# Nanobody mutations against a heavy-metal-associated domain-containing protein

The starting design was a 124-residue nanobody that sat with all three CDR loops against a heavy-metal-associated domain-containing protein from Actinomycetes. All structures and binding outcomes described here were computed, and none was measured experimentally.

Target sequence (possibly one domain of the protein): MTTTSVTVQGMTCGHCVASVTEELSEIAGVRAVDVVLETGAVTITSDAPLDPADVESAVTEAGYALA

Starting nanobody: QVKLEESGGGSVQTGGSLRLTCAASGRIDFILRMGWFRQAPGKEREFVSGIRWSRGSSGYADSVKGRFTISRDNAKNTVDLQMNSLKPEDTAIYYCAARVLELESGHFTLRYYWGQGTQVTVSS

The two are predicted to dock like this:
């Protein structure tokens, strides 16, 4: 299990978090996602290290940006 | 906590049909996805079908495409799997699975839930 930590800008509500989490959960090997709404901090637990491009693509697909 | 309860399993002959239902209950903040996996004796659990909750898009394993149809009821928090043209190789325990986003103490946490399974047996 590997942990990836990123900050996502612009998440202001539960629906925002749901959109980002849905896209992140579709990345192969993702097992858990935790989001602190107040700060935008996202912690992703996965079977193997994630490709940073996959994480950025998931966040962008949801309509948001990495900090 | 979320609970998933499956129903609709049983025995049918080859070519028959069954409809499985999975109901999610308990504290449900945001369902992201629900679906079905199956495990035949001596085999690993495999994906069967899933539906994204917000988008409504569905996916199927190649082995069931054209025979199985997944649908959801947002108001009841249920998914159904209509299984047609059943074959002996579809015999397995069918498990409902859900991805749920839960809010607790300022954290949104993705949780995965599984049902206890329902047996489907297809005889020749």
């Amino acid at each position: 299990m590997t942990t990836t930590s990123v900050t996502v800008q612009g998440m202001t509500c539960g629906h925002c978090v749901a959109s980002v989490t849905e896209e992140l959960s579709e990345i192969a090997g993702v097992r858990a996602v935790d989001v602190v709404l107040e700060t935008g901090a996202v912690t992703i637990t996965s079977d193997a290290p994630l490709d940073p491009a996959d994480v950025e693509s998931a966040v962008t697909e949801a309509g948001y940006a990495l900090a | 906590q979320v609970k998933l309860e499956e129903s609709g399993g049983g025995s049918v002959q080859t070519g028959g049909s069954l409809r499985l239902t999975c109901a999610a209950s308990g504290r449900i903040d945001f369902i992201l996805r629900m679906g079905w996996f199956r495990q035949a004796p001596g085999k690993e659990r495999e994906f069967v079908s899933g539906i994204r909750w917000s988008r409504g898009s569905s996916g199927y394993a190649d082995s069931v495409k054209g025979r199985f149809t997944i649908s959801r009821d947002n108001a009841k928090n249920t998914v159904d799997l209509q299984m047609n043209s059943l074959k002996p190789e579809d015999t397995a325990i069918y498990y409902c699975a859900a991805r749920v986003l839960e809010l607790e103490s300022g954290h949104f946490t993705l949780r995965y839930y599984w049902g206890q399974g329902t047996q489907v047996t297809v005889s020749s």

Numbering runs sequentially along each chain, without an antibody scheme. The binder covered a helical face of the target, placing hydrophobic side chains around target Val17, Ala18 and Thr21 and arginines against target Glu22, Glu23 and Glu26. CDR3 also ran along a target strand, making backbone hydrogen bonds with its Val33 and Val35. Each candidate was made from, and compared with, the baseline, meaning the best design up to that point.

1. Arg52 in CDR2 was mutated to Tyr. The arginine had formed salt bridges with target Glu22, Glu23 and Glu26. Predicted binding was weaker, and the candidate could not be placed reliably on the target. A neutral ring probably could not replace a positive charge within this acidic cluster.

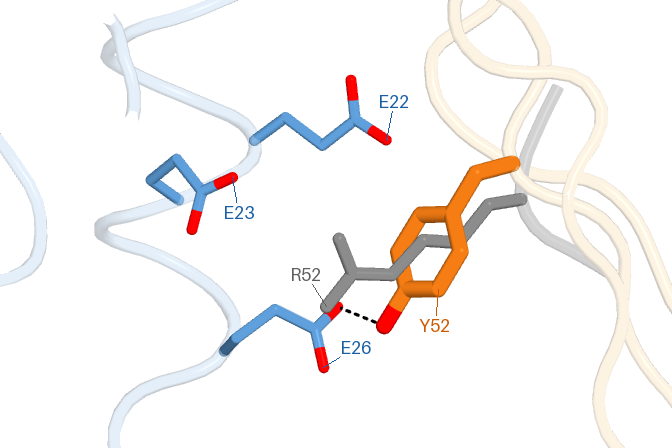
Arg52 to Tyr, with the old side chain in gray, the new one in orange, and target Glu22, Glu23 and Glu26 in blue. Here and below, any dashes link polar atoms that lie close in one sampled model; only those that persist from model to model count as bonds in the text.

2. Arg55 to Ser in CDR2 was combined with Leu110 to Ile in CDR3. Arg55 had paired with target Glu23, while Leu110 had rested on target Thr21 and Val33, sharing a backbone hydrogen bond with the latter. The calculation disfavored the candidate and gave no dependable binding geometry. Either the lost charge or the branching of isoleucine close to the paired backbone could have been responsible.

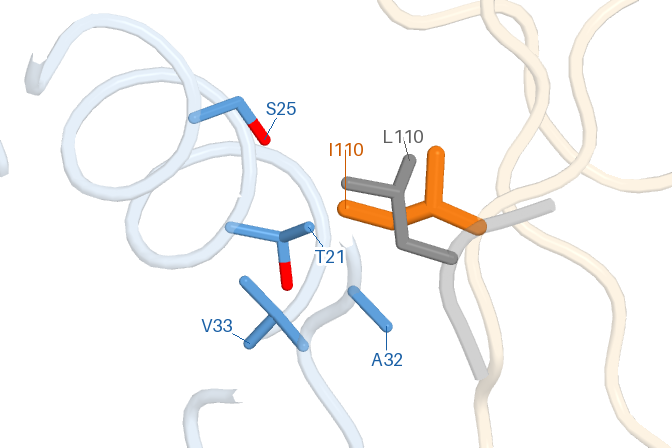
Leu110 to Ile, with target Thr21, Ser25, Ala32 and Val33.

3. Phe108 in CDR3 was mutated to Trp. Its ring had lain against target Gly14, Val17 and Leu37, and its backbone had bonded to that of target Val35. The modelled interaction got weaker, leaving the new contacts uncertain. The larger indole may have fitted poorly between helix and strand.

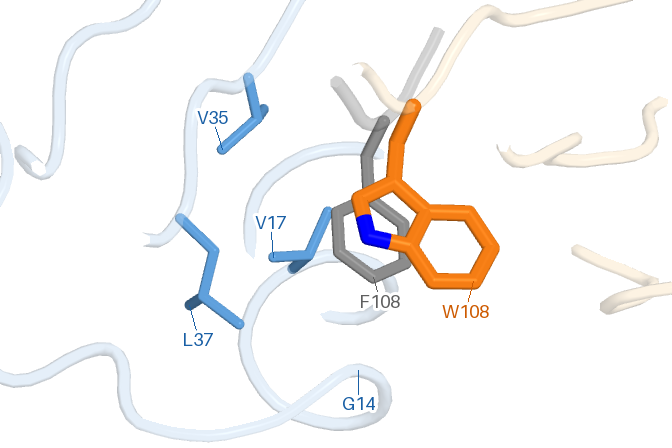
Phe108 to Trp, with target Gly14, Val17, Val35 and Leu37.

4. Phe108 to Gln put a flexible, polar side chain in place of the same ring on target Gly14, Val17 and Leu37. This candidate was predicted to bind more weakly, and its placement was unresolved. An amide was probably a poor substitute for a flat ring on this nonpolar patch.

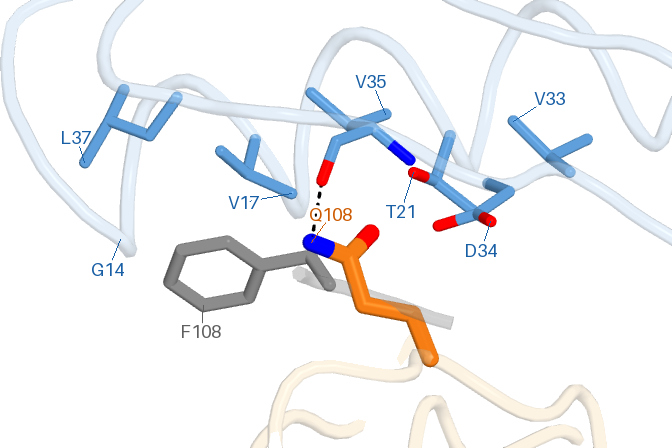
Phe108 to Gln, with target residues including Gly14, Val17, Val35 and Leu37.

5. Ser57 to Glu in CDR2 came with His107 to Arg in CDR3. Ser57 had made no consistent target contact, whereas His107 had hydrogen-bonded to target Asp34 and leaned on it and Val36. Predicted binding was stronger, and both mutations entered the baseline. Glu57 did not engage the target, and Arg107 only grazed target Asp34, Val35 and Val36, so the contacts did not explain the gain.

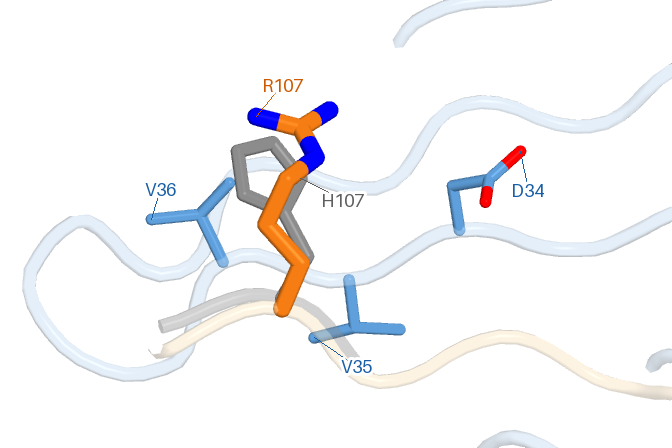
His107 to Arg, with target Asp34, Val35 and Val36.

6. Phe30 in CDR1, which in this baseline touched only target Gly14, was mutated to Tyr. Predicted binding was essentially unchanged, and the baseline kept Phe30. The tyrosine reached target His15 and Ala18 as well as Gly14, but either ring appeared to serve about equally at this end of the helix.

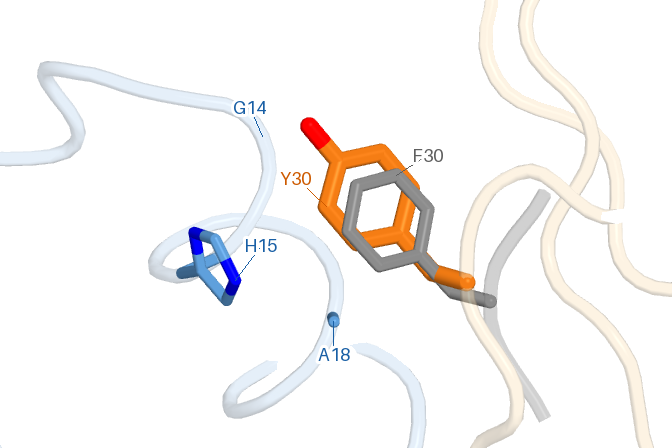
Phe30 to Tyr, with target Gly14, His15 and Ala18.

7. Arg33 in CDR1, a salt-bridge partner of target Glu26, was mutated to Lys. The modelled interaction got much stronger, and Lys33 was carried forward. Lysine made the same salt bridge, so the contacts alone did not account for the difference. Its smaller charged group may have fitted more easily near binder Arg52 and Arg99, which had also converged on target Glu26.

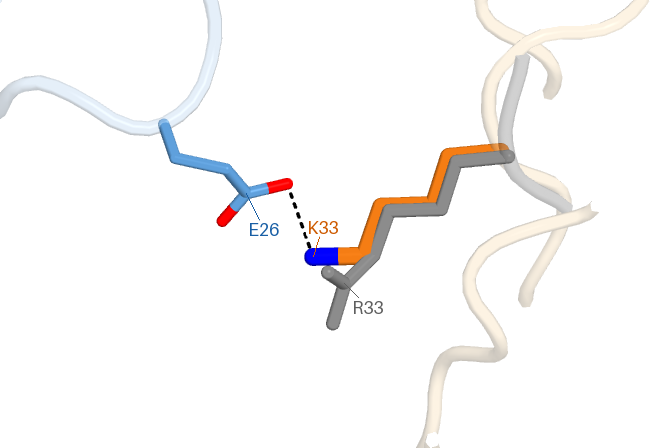
Arg33 to Lys, with target Glu26.

8. Lys33 to Gln was paired with Gly106 to His in CDR3. Lys33 had bridged to target Glu26, and Gly106 had brushed target Val35, Val36 and Leu37. The candidate was predicted to bind far more weakly, with no trustworthy arrangement of the complex. Glutamine removed a charge, while histidine added bulk where the loop may have needed glycine's flexibility; the effects could not be separated.

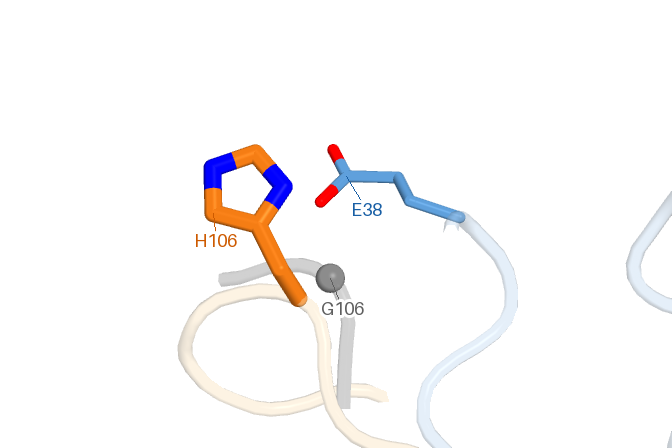
Gly106 to His, with target Glu38.

9. Leu32 to Tyr in CDR1 accompanied Phe108 to Met. Leu32 had sat against target Ala18, Thr21 and Glu22, and Phe108 against target Gly14, Val17 and Leu37. The calculation strongly disfavored the pair and settled on no clear binding mode. Tyrosine may have crowded the helix, and methionine, although hydrophobic, lacked the rigid face of a ring.

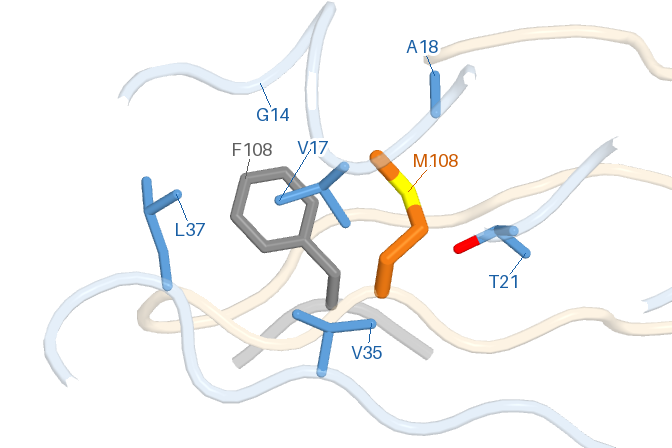
Phe108 to Met, with target Gly14, Val17, Ala18, Thr21, Val35 and Leu37.

10. Leu101 to Asn and Thr109 to Asp both lay in CDR3. Leu101 had covered target Val17, Ala18 and Thr21, and Thr109 had hydrogen-bonded to target Asp34. Predicted binding was much weaker, and new contacts could not be assigned. Plausible causes were the loss of hydrophobic cover on the helix, repulsion between Asp109 and target Asp34, or both.

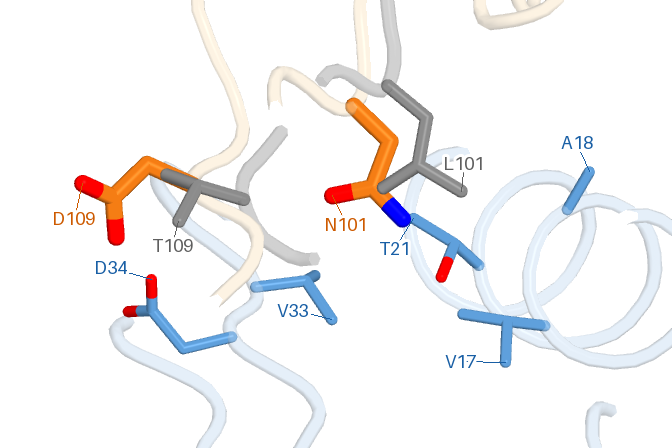
Leu101 to Asn and Thr109 to Asp, laid onto the baseline pose, with target Val17, Ala18, Thr21, Val33 and Asp34.

11. Lys33 to Trp was combined with Leu110 to Val. The lysine had paired with target Glu26, and the leucine had spanned target Thr21 and Val33. The modelled interaction got far weaker, and the binder's position was uncertain. Tryptophan put uncharged bulk beside an acid, and valine may have been too short to reach from strand to helix.

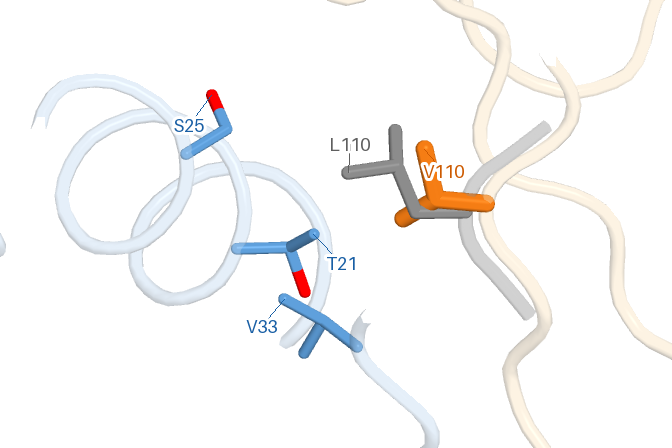
Leu110 to Val, laid onto the baseline pose, with target Thr21, Ser25 and Val33.

12. Leu32 to Gly and Lys33 to Ser altered neighbouring CDR1 residues. The first had contacted target Ala18, Thr21 and Glu22, and the second target Glu26. This candidate was heavily disfavored by the calculation, which yielded no reliable complex. The small replacements presumably supplied neither the nonpolar surface nor the charge that had complemented the helix.

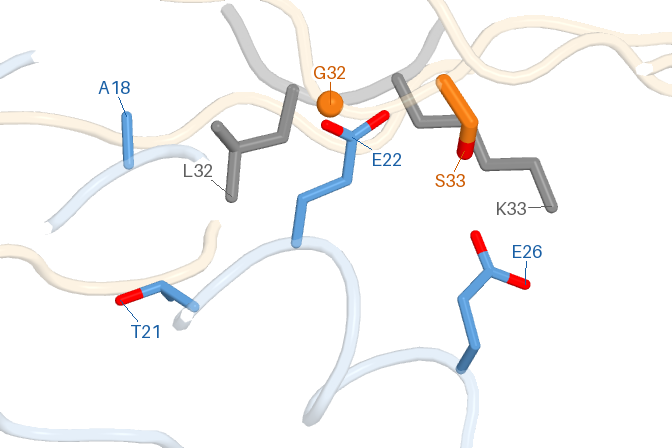
Leu32 to Gly and Lys33 to Ser, with target Ala18, Thr21, Glu22 and Glu26.

13. Phe30 to Tyr was paired with Ser54 to Ile in CDR2. In this baseline, Phe30 had lain on target Gly14, His15 and Ala18, and Ser54 had hydrogen-bonded to target Glu22. The candidate was predicted to bind more tightly and became the baseline. Tyr30 kept the ring's contacts, while Ile54 exchanged the hydrogen bond for packing against target Ala18 and Glu22. Since Tyr30 alone had made little difference, this added packing was the likelier source of the gain, although that comparison came from an earlier baseline.

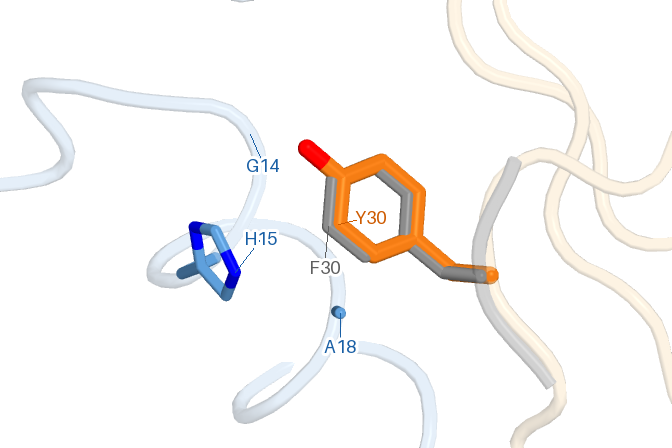
Phe30 to Tyr, beside target Gly14, His15 and Ala18.

14. Leu103 to Glu and Phe108 to Tyr were made together in CDR3. Leu103 had lacked a lasting target contact, and Phe108 had occupied the patch formed by target Gly14, Val17 and Leu37. The calculation favored the candidate, and both mutations were retained. Glu103 likewise had no steady partner, while Tyr108 preserved the ring contacts and the backbone bond to target Val35. Nearby, Gly106 gained a backbone hydrogen bond with target Leu37. The loop may have settled more fully along the strand, but neither mutation could be credited alone.

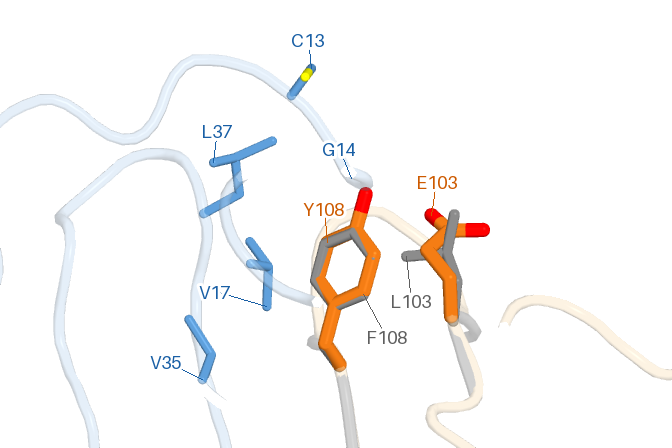
Phe108 to Tyr and Leu103 to Glu, with target Cys13, Gly14, Val17, Val35 and Leu37.

15. Tyr30 to Asn came with Arg99 to Gln in CDR3. Tyr30 had covered target Gly14, His15 and Ala18. Arg99 had lain against target Ser25, hydrogen-bonded to its side chain and backbone, and bridged to target Glu26. Predicted binding was far weaker. Asn30 held no consistent contact, and Gln99 kept only hydrogen bonding to target Ser25. Ile54 also lost its packing, and Arg55 its salt bridge to target Glu61, suggesting that removal of the ring, the charge or both had unsettled CDR2 as well.

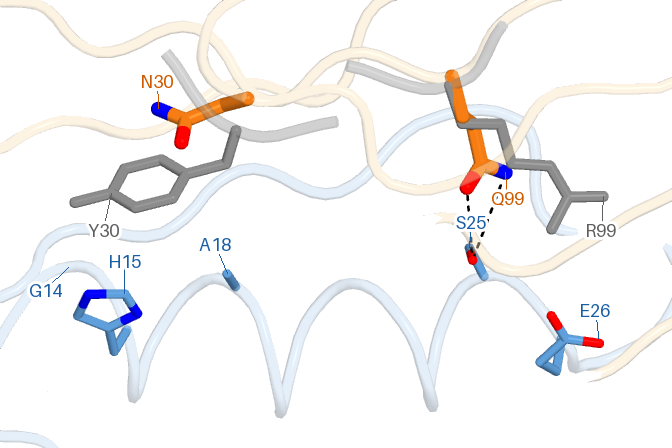
Arg99 to Gln and Tyr30 to Asn, with target Gly14, His15, Ala18, Ser25 and Glu26.

16. Tyr112 in CDR3 was mutated to His. The tyrosine had hydrogen-bonded to the backbone of target Val30 and rested against target Arg31. The modelled interaction stayed about the same, and the baseline kept Tyr112. Histidine bonded to the backbone of target Arg31 instead, while Arg99 lost its packing against target Ser25. One polar ring apparently could stand in for the other here.

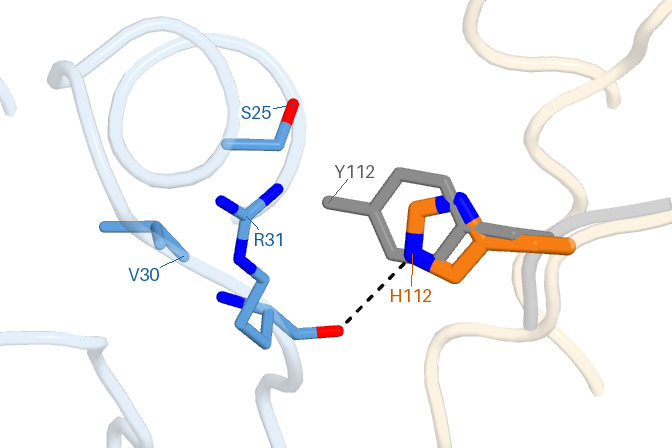
Tyr112 to His, with target Ser25, Val30 and Arg31.

The best design overall was candidate 14, which carried Phe30 to Tyr, Arg33 to Lys, Ser54 to Ile, Ser57 to Glu, Leu103 to Glu, His107 to Arg and Phe108 to Tyr. Its interface was modelled with confidence, and its predicted binding was much stronger than that of the starting design.

Final nanobody: QVKLEESGGGSVQTGGSLRLTCAASGRIDYILKMGWFRQAPGKEREFVSGIRWIRGESGYADSVKGRFTISRDNAKNTVDLQMNSLKPEDTAIYYCAARVLEEESGRYTLRYYWGQGTQVTVSS

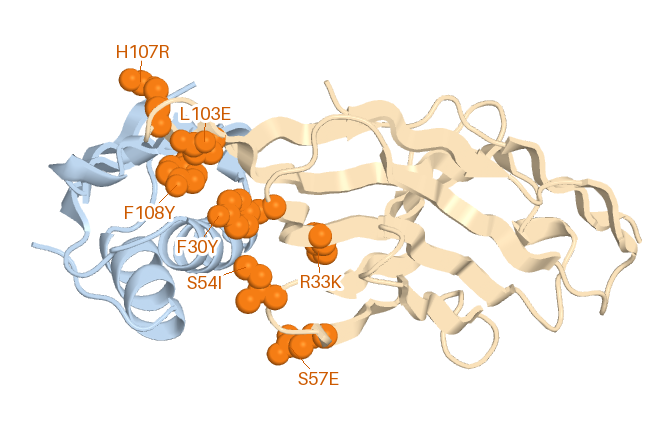
The final complex, with the target in pale blue, the binder in pale orange, and side chains that differ from the start as orange spheres.

Against this target, the predictions favored positive charge facing the acidic helix residues Glu22, Glu23 and Glu26, supplied by binder Lys33, Arg52, Arg55 and Arg99, with lysine clearly preferred over arginine at 33. They also favored close-fitting nonpolar cover over the adjoining surface, with Leu32, Leu101, Leu110, probably Ile54, and a Phe or Tyr ring at both 30 and 108. Along the target strand, the preferred CDR3 paired its backbone through Gly106, Tyr108 and Leu110, offered neutral Thr109 to target Asp34, and accepted Tyr or His at 112.

The predictions argued against replacing Arg52 with a neutral ring or putting Trp or Gln at 108. They also disfavored every candidate that removed the charge at 33, 55 or 99, reshaped an interface leucine, enlarged Gly106 or placed an acid at 109, although those cautions rested on paired mutations whose separate effects were unknown.